The target was a four-helix bundle copper-binding protein from Zetaproteobacteria.

Target sequence: MQENISEERRKMLIGAGALGATALAASTLGTTAAMAEGMAGHHHHAAGGKHQELAKSLHHCVATAEACIDHCLDSFKSGDTTLADCAISVQETMAFCTAHAKLASYNSKYLKAMIDLGIQVCGDCEKECRKHEKHASCKACADACATCIKACKAYTV

Starting minibinder sequence: MSPEDREVLQIILDFLERRLRRGEPSPKVIRAAFRLARLIIDDNDDDDDLDDDDRRFIRRARRRLRRLRRLYRRRQ

Every structure and binding effect described here was predicted by computation, not measured.

## Mutant 1: L39Q

The mutation L39Q put a polar amide in place of a leucine on the binder's second helix that rested against the target's Y110. It was predicted to be tolerated, with no real gain, and the starting design remained the parent sequence. Q39 still lay against Y110, although binder V8 and I11 lost their contacts with target A99 and A95. The tyrosine apparently did not need a fully hydrophobic partner here.

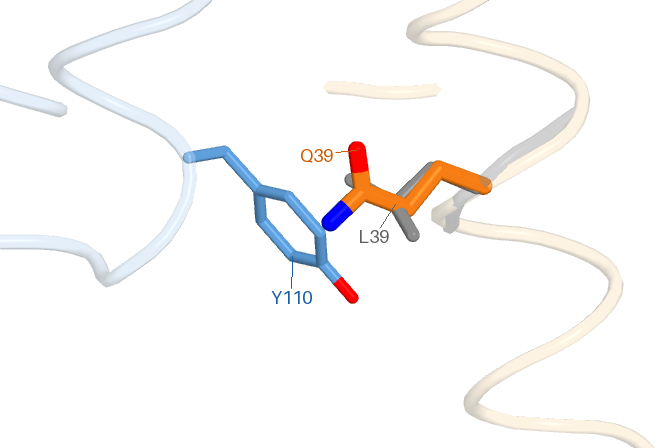
L39Q beside target Y110, with the old binder overlaid on the new pose; in the close-ups, the old side chain is gray, the new one orange and target residues blue. In every panel, a dashed line is a polar contact in that particular model; a bond that most other predictions lack is treated as absent in the text.

## Mutant 2: I11L

In the binder's first helix, I11 touched the target's A95, and I11L exchanged it for its isomer. Predicted affinity was about the same, so the parent sequence was kept. L11 leaned on target A99 instead, while binder K28 reached target Q120 and binder I12 left target F96. Either aliphatic shape seemed able to cover this alanine-lined surface.

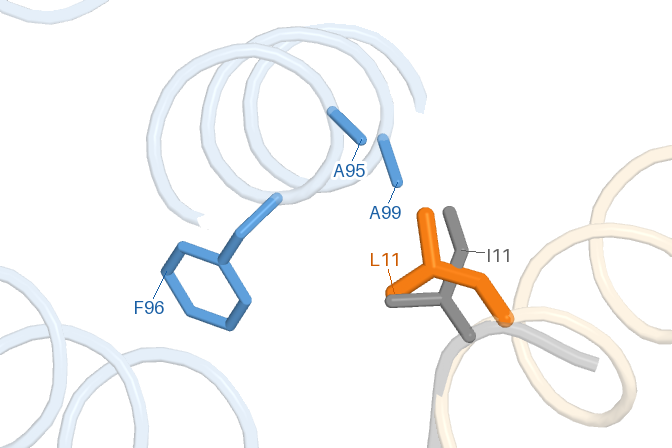
I11L with target A95, F96 and A99.

## Mutant 3: I11G

I11G removed the side chain that met target A95 altogether. Predicted affinity was far lower, and the mutation was discarded. No reliable bound arrangement emerged, so new contacts could not be read. Glycine probably cost both hydrophobic coverage and helix stability, which isoleucine and leucine could each supply.

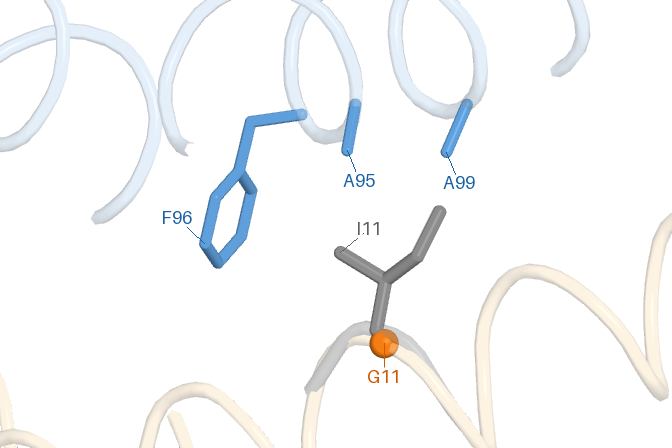
I11G overlaid on the parent's pose, with target A95, F96 and A99.

## Mutant 4: L36E

Binder L36, on the second helix, sat against the target's M114 before L36E made it acidic. The calculation strongly disfavored this mutant, and leucine stayed. The model could not place the binder with confidence. A likely cause was the cost of stripping water from a carboxylate to bury it against a nonpolar surface.

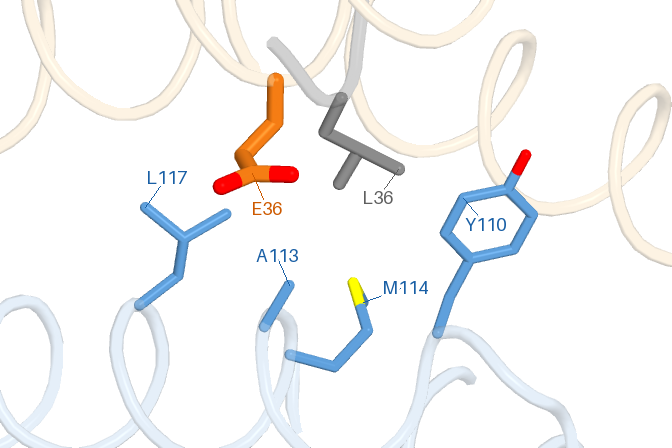
L36E with target Y110, A113, M114 and L117.

## Mutant 5: R19Q

R19Q neutralized a first-helix arginine that formed salt bridges with the target's E92 and D124. The mutation was predicted to destabilize the complex and was not kept. Q19 touched E92, but both bridges were gone, the binder shifted, and its V8 and I11 lost target A99 and A95. The positive charge appeared to help hold the helix in position.

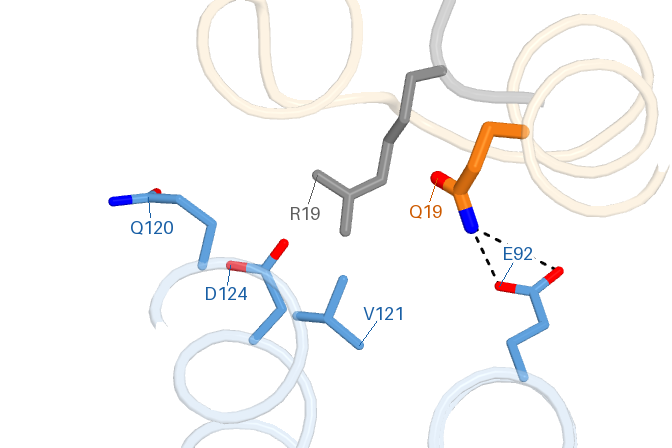
R19Q with target E92, Q120, V121 and D124.

## Mutant 6: L39E

L39E placed a negative charge where the binder's leucine met target Y110. The calculation was essentially indifferent, and the parent sequence stood. E39 maintained the tyrosine contact. Unlike position 36, this site probably lay near enough to the rim for a carboxylate to stay hydrated.

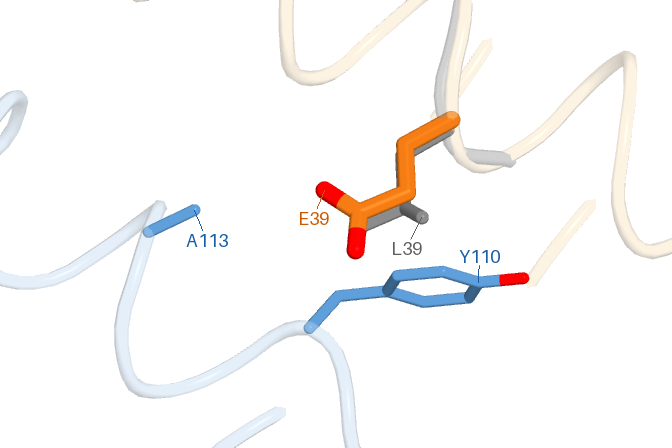
L39E with target Y110 and A113, the old binder overlaid on the new pose.

## Mutant 7: L39N

With L39N, the same leucine against target Y110 became a small polar residue. Predicted affinity hardly moved, and the mutation was not adopted. N39 only grazed the tyrosine, and binder V8 lost target A99. Close packing at position 39 therefore seemed to contribute little.

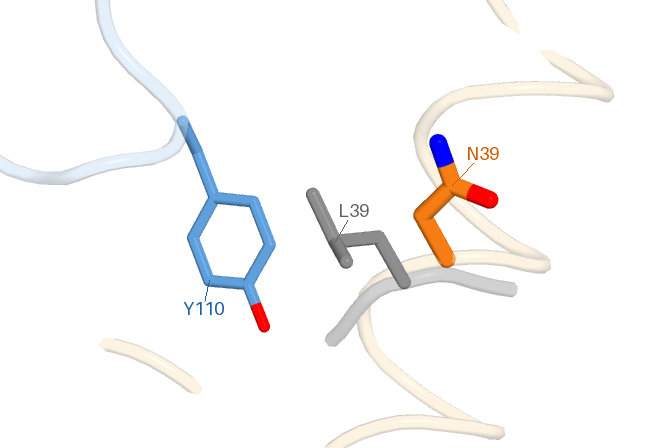
L39N with target Y110.

## Mutant 8: I40H

The binder's neighboring I40 also pressed against target Y110, and I40H replaced it with an imidazole ring. This was predicted to be damaging, so isoleucine was retained. H40 still touched Y110, leaving the loss unexplained by contacts alone. A flat, more polar side chain may have fitted less well than a branched hydrocarbon.

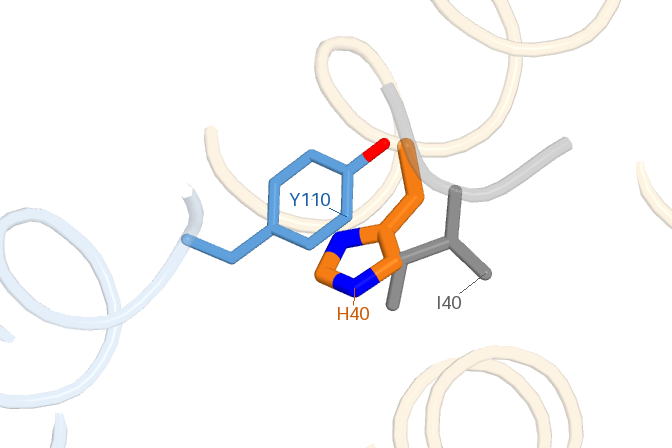
I40H with target Y110.

## Mutant 9: F15I

F15, on the binder's first helix, contacted the target's E92, L117 and V121. F15I swapped its ring for a smaller aliphatic group. Predicted affinity was much higher, and this mutant became the parent sequence.

I15 kept E92 and exchanged the other two partners for target F96. Elsewhere, binder V8 reached target M114, binder loop residue S26 hydrogen-bonded to target D124, and binder K28 met target Q120. Removing the bulky ring may have let both helices settle more closely onto the target.

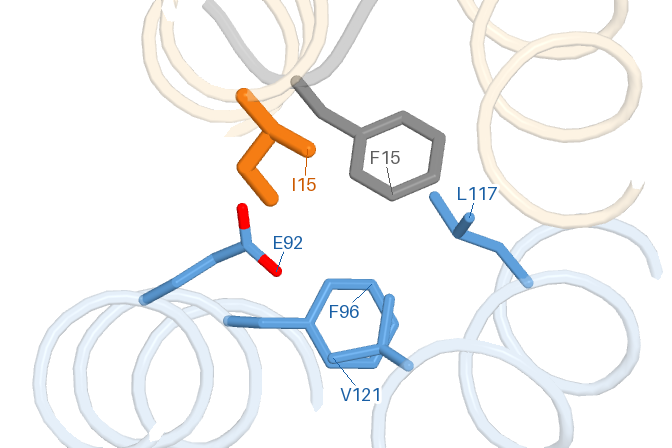
F15I with target E92, F96, L117 and V121.

## Mutant 10: L39Q

L39Q was tested again in the F15I background, where the leucine still bordered target Y110. It was predicted to be tolerated without advantage, leaving the parent sequence unchanged. Q39 held the contact, binder L36 also reached Y110, and binder R18 formed a salt bridge with target E92. Additional contacts evidently did not guarantee a better prediction.

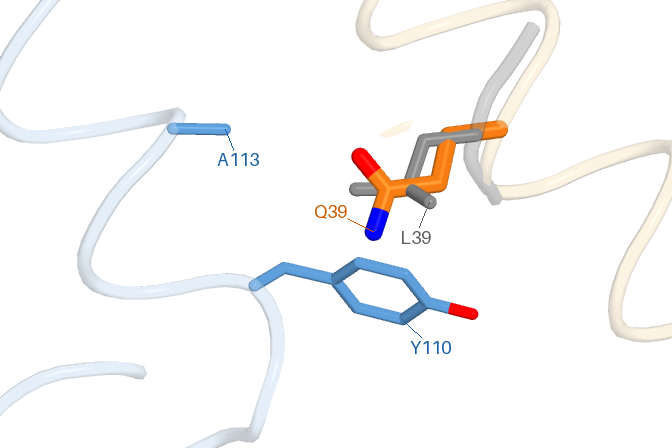
L39Q with target Y110 and A113.

## Mutant 11: E4M

Near the start of the binder's first helix, E4 lay along the target's K102 and Y106. E4M replaced its charge with a flexible nonpolar chain. The calculation neither favored nor disfavored this, and glutamate stayed. M4 touched the same residues, suggesting that side-chain packing mattered more here than charge.

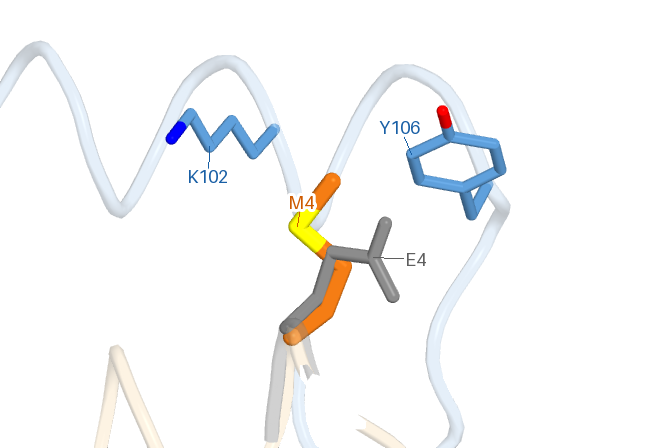
E4M with target K102 and Y106, the old binder overlaid on the new pose.

## Mutant 12: K28I

K28I shortened and neutralized a second-helix lysine that rested on the target's Q120. Predicted affinity was lower, and the mutation was dropped. I28 still touched Q120, but binder S26 lost its hydrogen bond to target D124, and binder V29 lost target V121. Branching close to the backbone may have disturbed the start of this helix and the preceding loop.

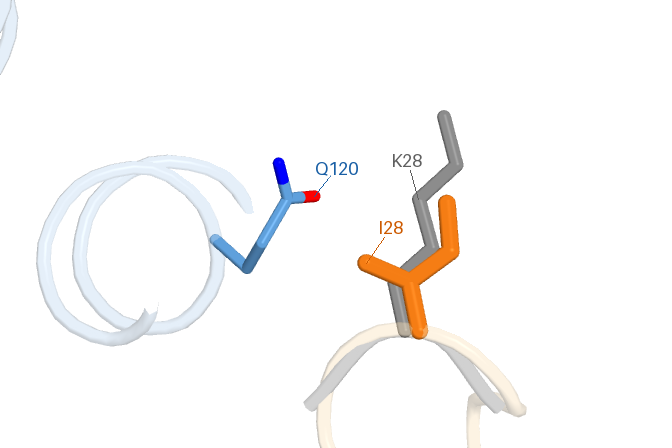
K28I with target Q120, the old binder overlaid on the new pose.

## Mutant 13: R19M

R19M substituted a long, uncharged side chain for the binder arginine bridging target E92 and D124. It was predicted to destabilize the complex severely, so arginine remained. M19 touched E92 without either salt bridge. The binder moved, and its V8, I15 and A33 lost target M114, E92 and L117, respectively. Together with R19Q, this implied that neither polarity nor length could stand in for the charge.

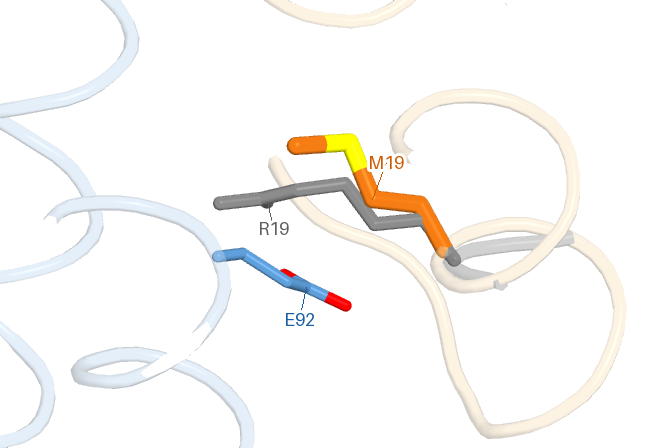
R19M with target E92, the old binder overlaid on the new pose.

## Mutant 14: V29E

Binder V29, early in the second helix, contacted the target's Q120 and V121. The mutation V29E was disfavored by the calculation and was set aside. E29 kept Q120 but lost V121 and brought its negative charge close to target D124, which no longer hydrogen-bonded to binder S26. Repulsion and poorer hydrophobic packing probably outweighed new contacts from binder R18 to target E92 and binder R19 to D124.

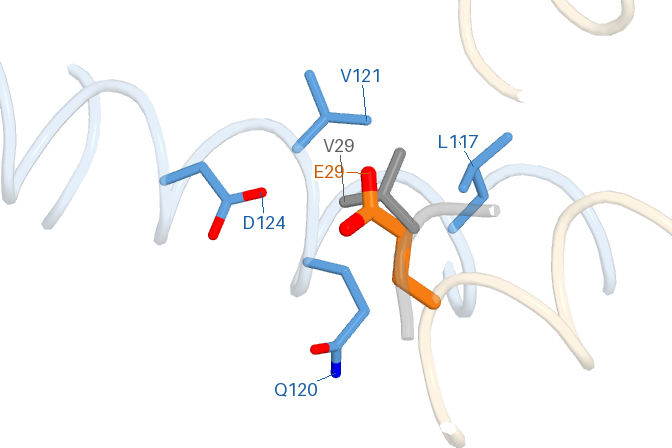
V29E with target L117, Q120, V121 and D124.

## Mutant 15: R22K

On the binder's first helix, R22 formed a salt bridge with the target's D85, and R22K shortened it while keeping the charge. Predicted affinity was little changed, and the parent sequence was retained. K22 lost the bridge and merely brushed target I88, while binder R18 engaged I88 and target E92. Either the D85 bridge mattered little or R18 compensated.

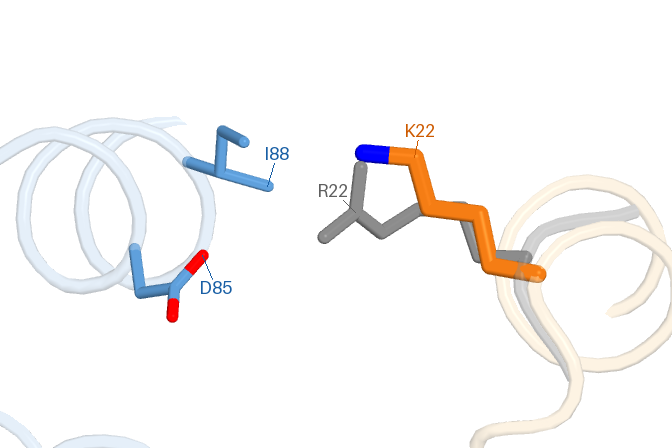
R22K with target D85 and I88.

## Mutant 16: V29L

V29L lengthened the binder valine that touched target Q120 and V121 by one carbon. This was predicted to be advantageous, and the mutant, which also carried F15I, became the parent sequence. L29 kept both partners and added target L117, and binder R18 bridged to target E92. Leucine probably covered the hydrophobic patch more fully, and it generally suits helices better than valine.

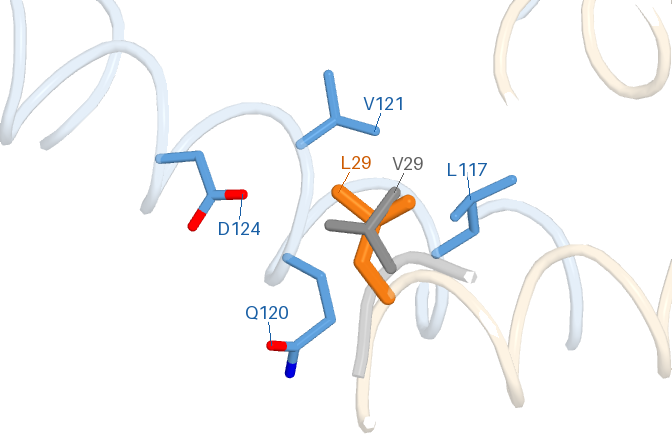
V29L with target L117, Q120, V121 and D124.

## Mutant 17: L29F

L29F introduced an aromatic ring where the binder's leucine met target L117, Q120 and V121. Predicted affinity stayed about level, so leucine was kept. F29 touched the same residues, and binder R19 added packing against target D124. The site seemed to have room for a ring, but to gain nothing once L117 was reached.

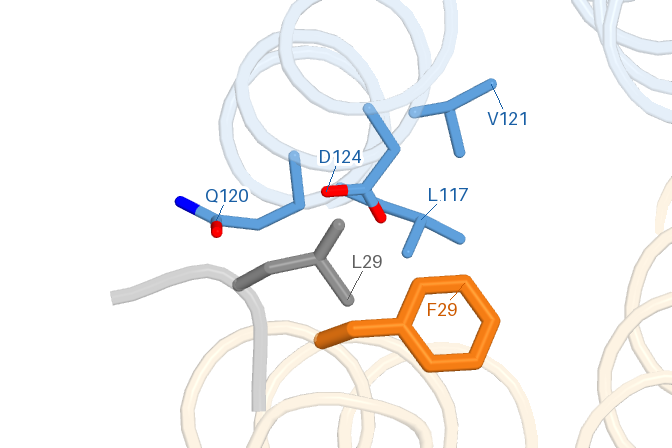
L29F with target L117, Q120, V121 and D124.

## What the predictions favor

The best design combined F15I and V29L. Its modelled interface was confident, and its predicted affinity was far higher than that of the starting design.

Final sequence: MSPEDREVLQIILDILERRLRRGEPSPKLIRAAFRLARLIIDDNDDDDDLDDDDRRFIRRARRRLRRLRRLYRRRQ

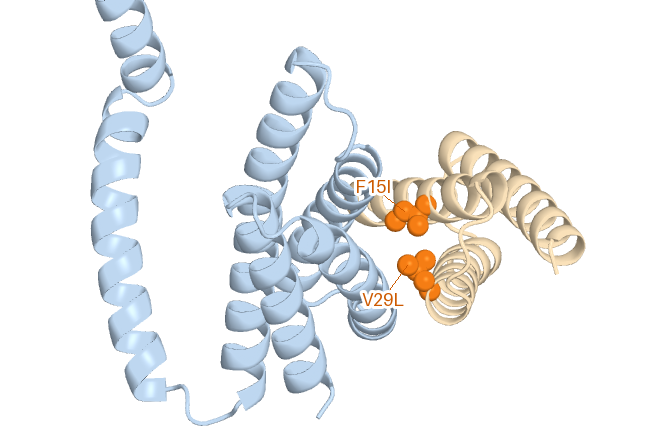
The whole final complex, with the target pale blue, the binder pale orange and the side chains that differ from the start as orange spheres.

The predictions favored two binder helices covering the target's hydrophobic surface around A95, F96, M114, L117 and V121. On the binder, that meant isoleucine or leucine at 11, isoleucine rather than phenylalanine at 15, leucine or phenylalanine at 29, leucine at 36 and isoleucine at 40, against target Y110. They also favored arginine at 19, paired with target E92 and D124, and lysine at 28, beside target Q120.

Binder positions 4, 22 and 39 accepted the substitutions tried. The changes to avoid, by these calculations, were glycine at 11, isoleucine at 28, histidine at 40, a neutral residue at 19, and an acid at 29 or 36.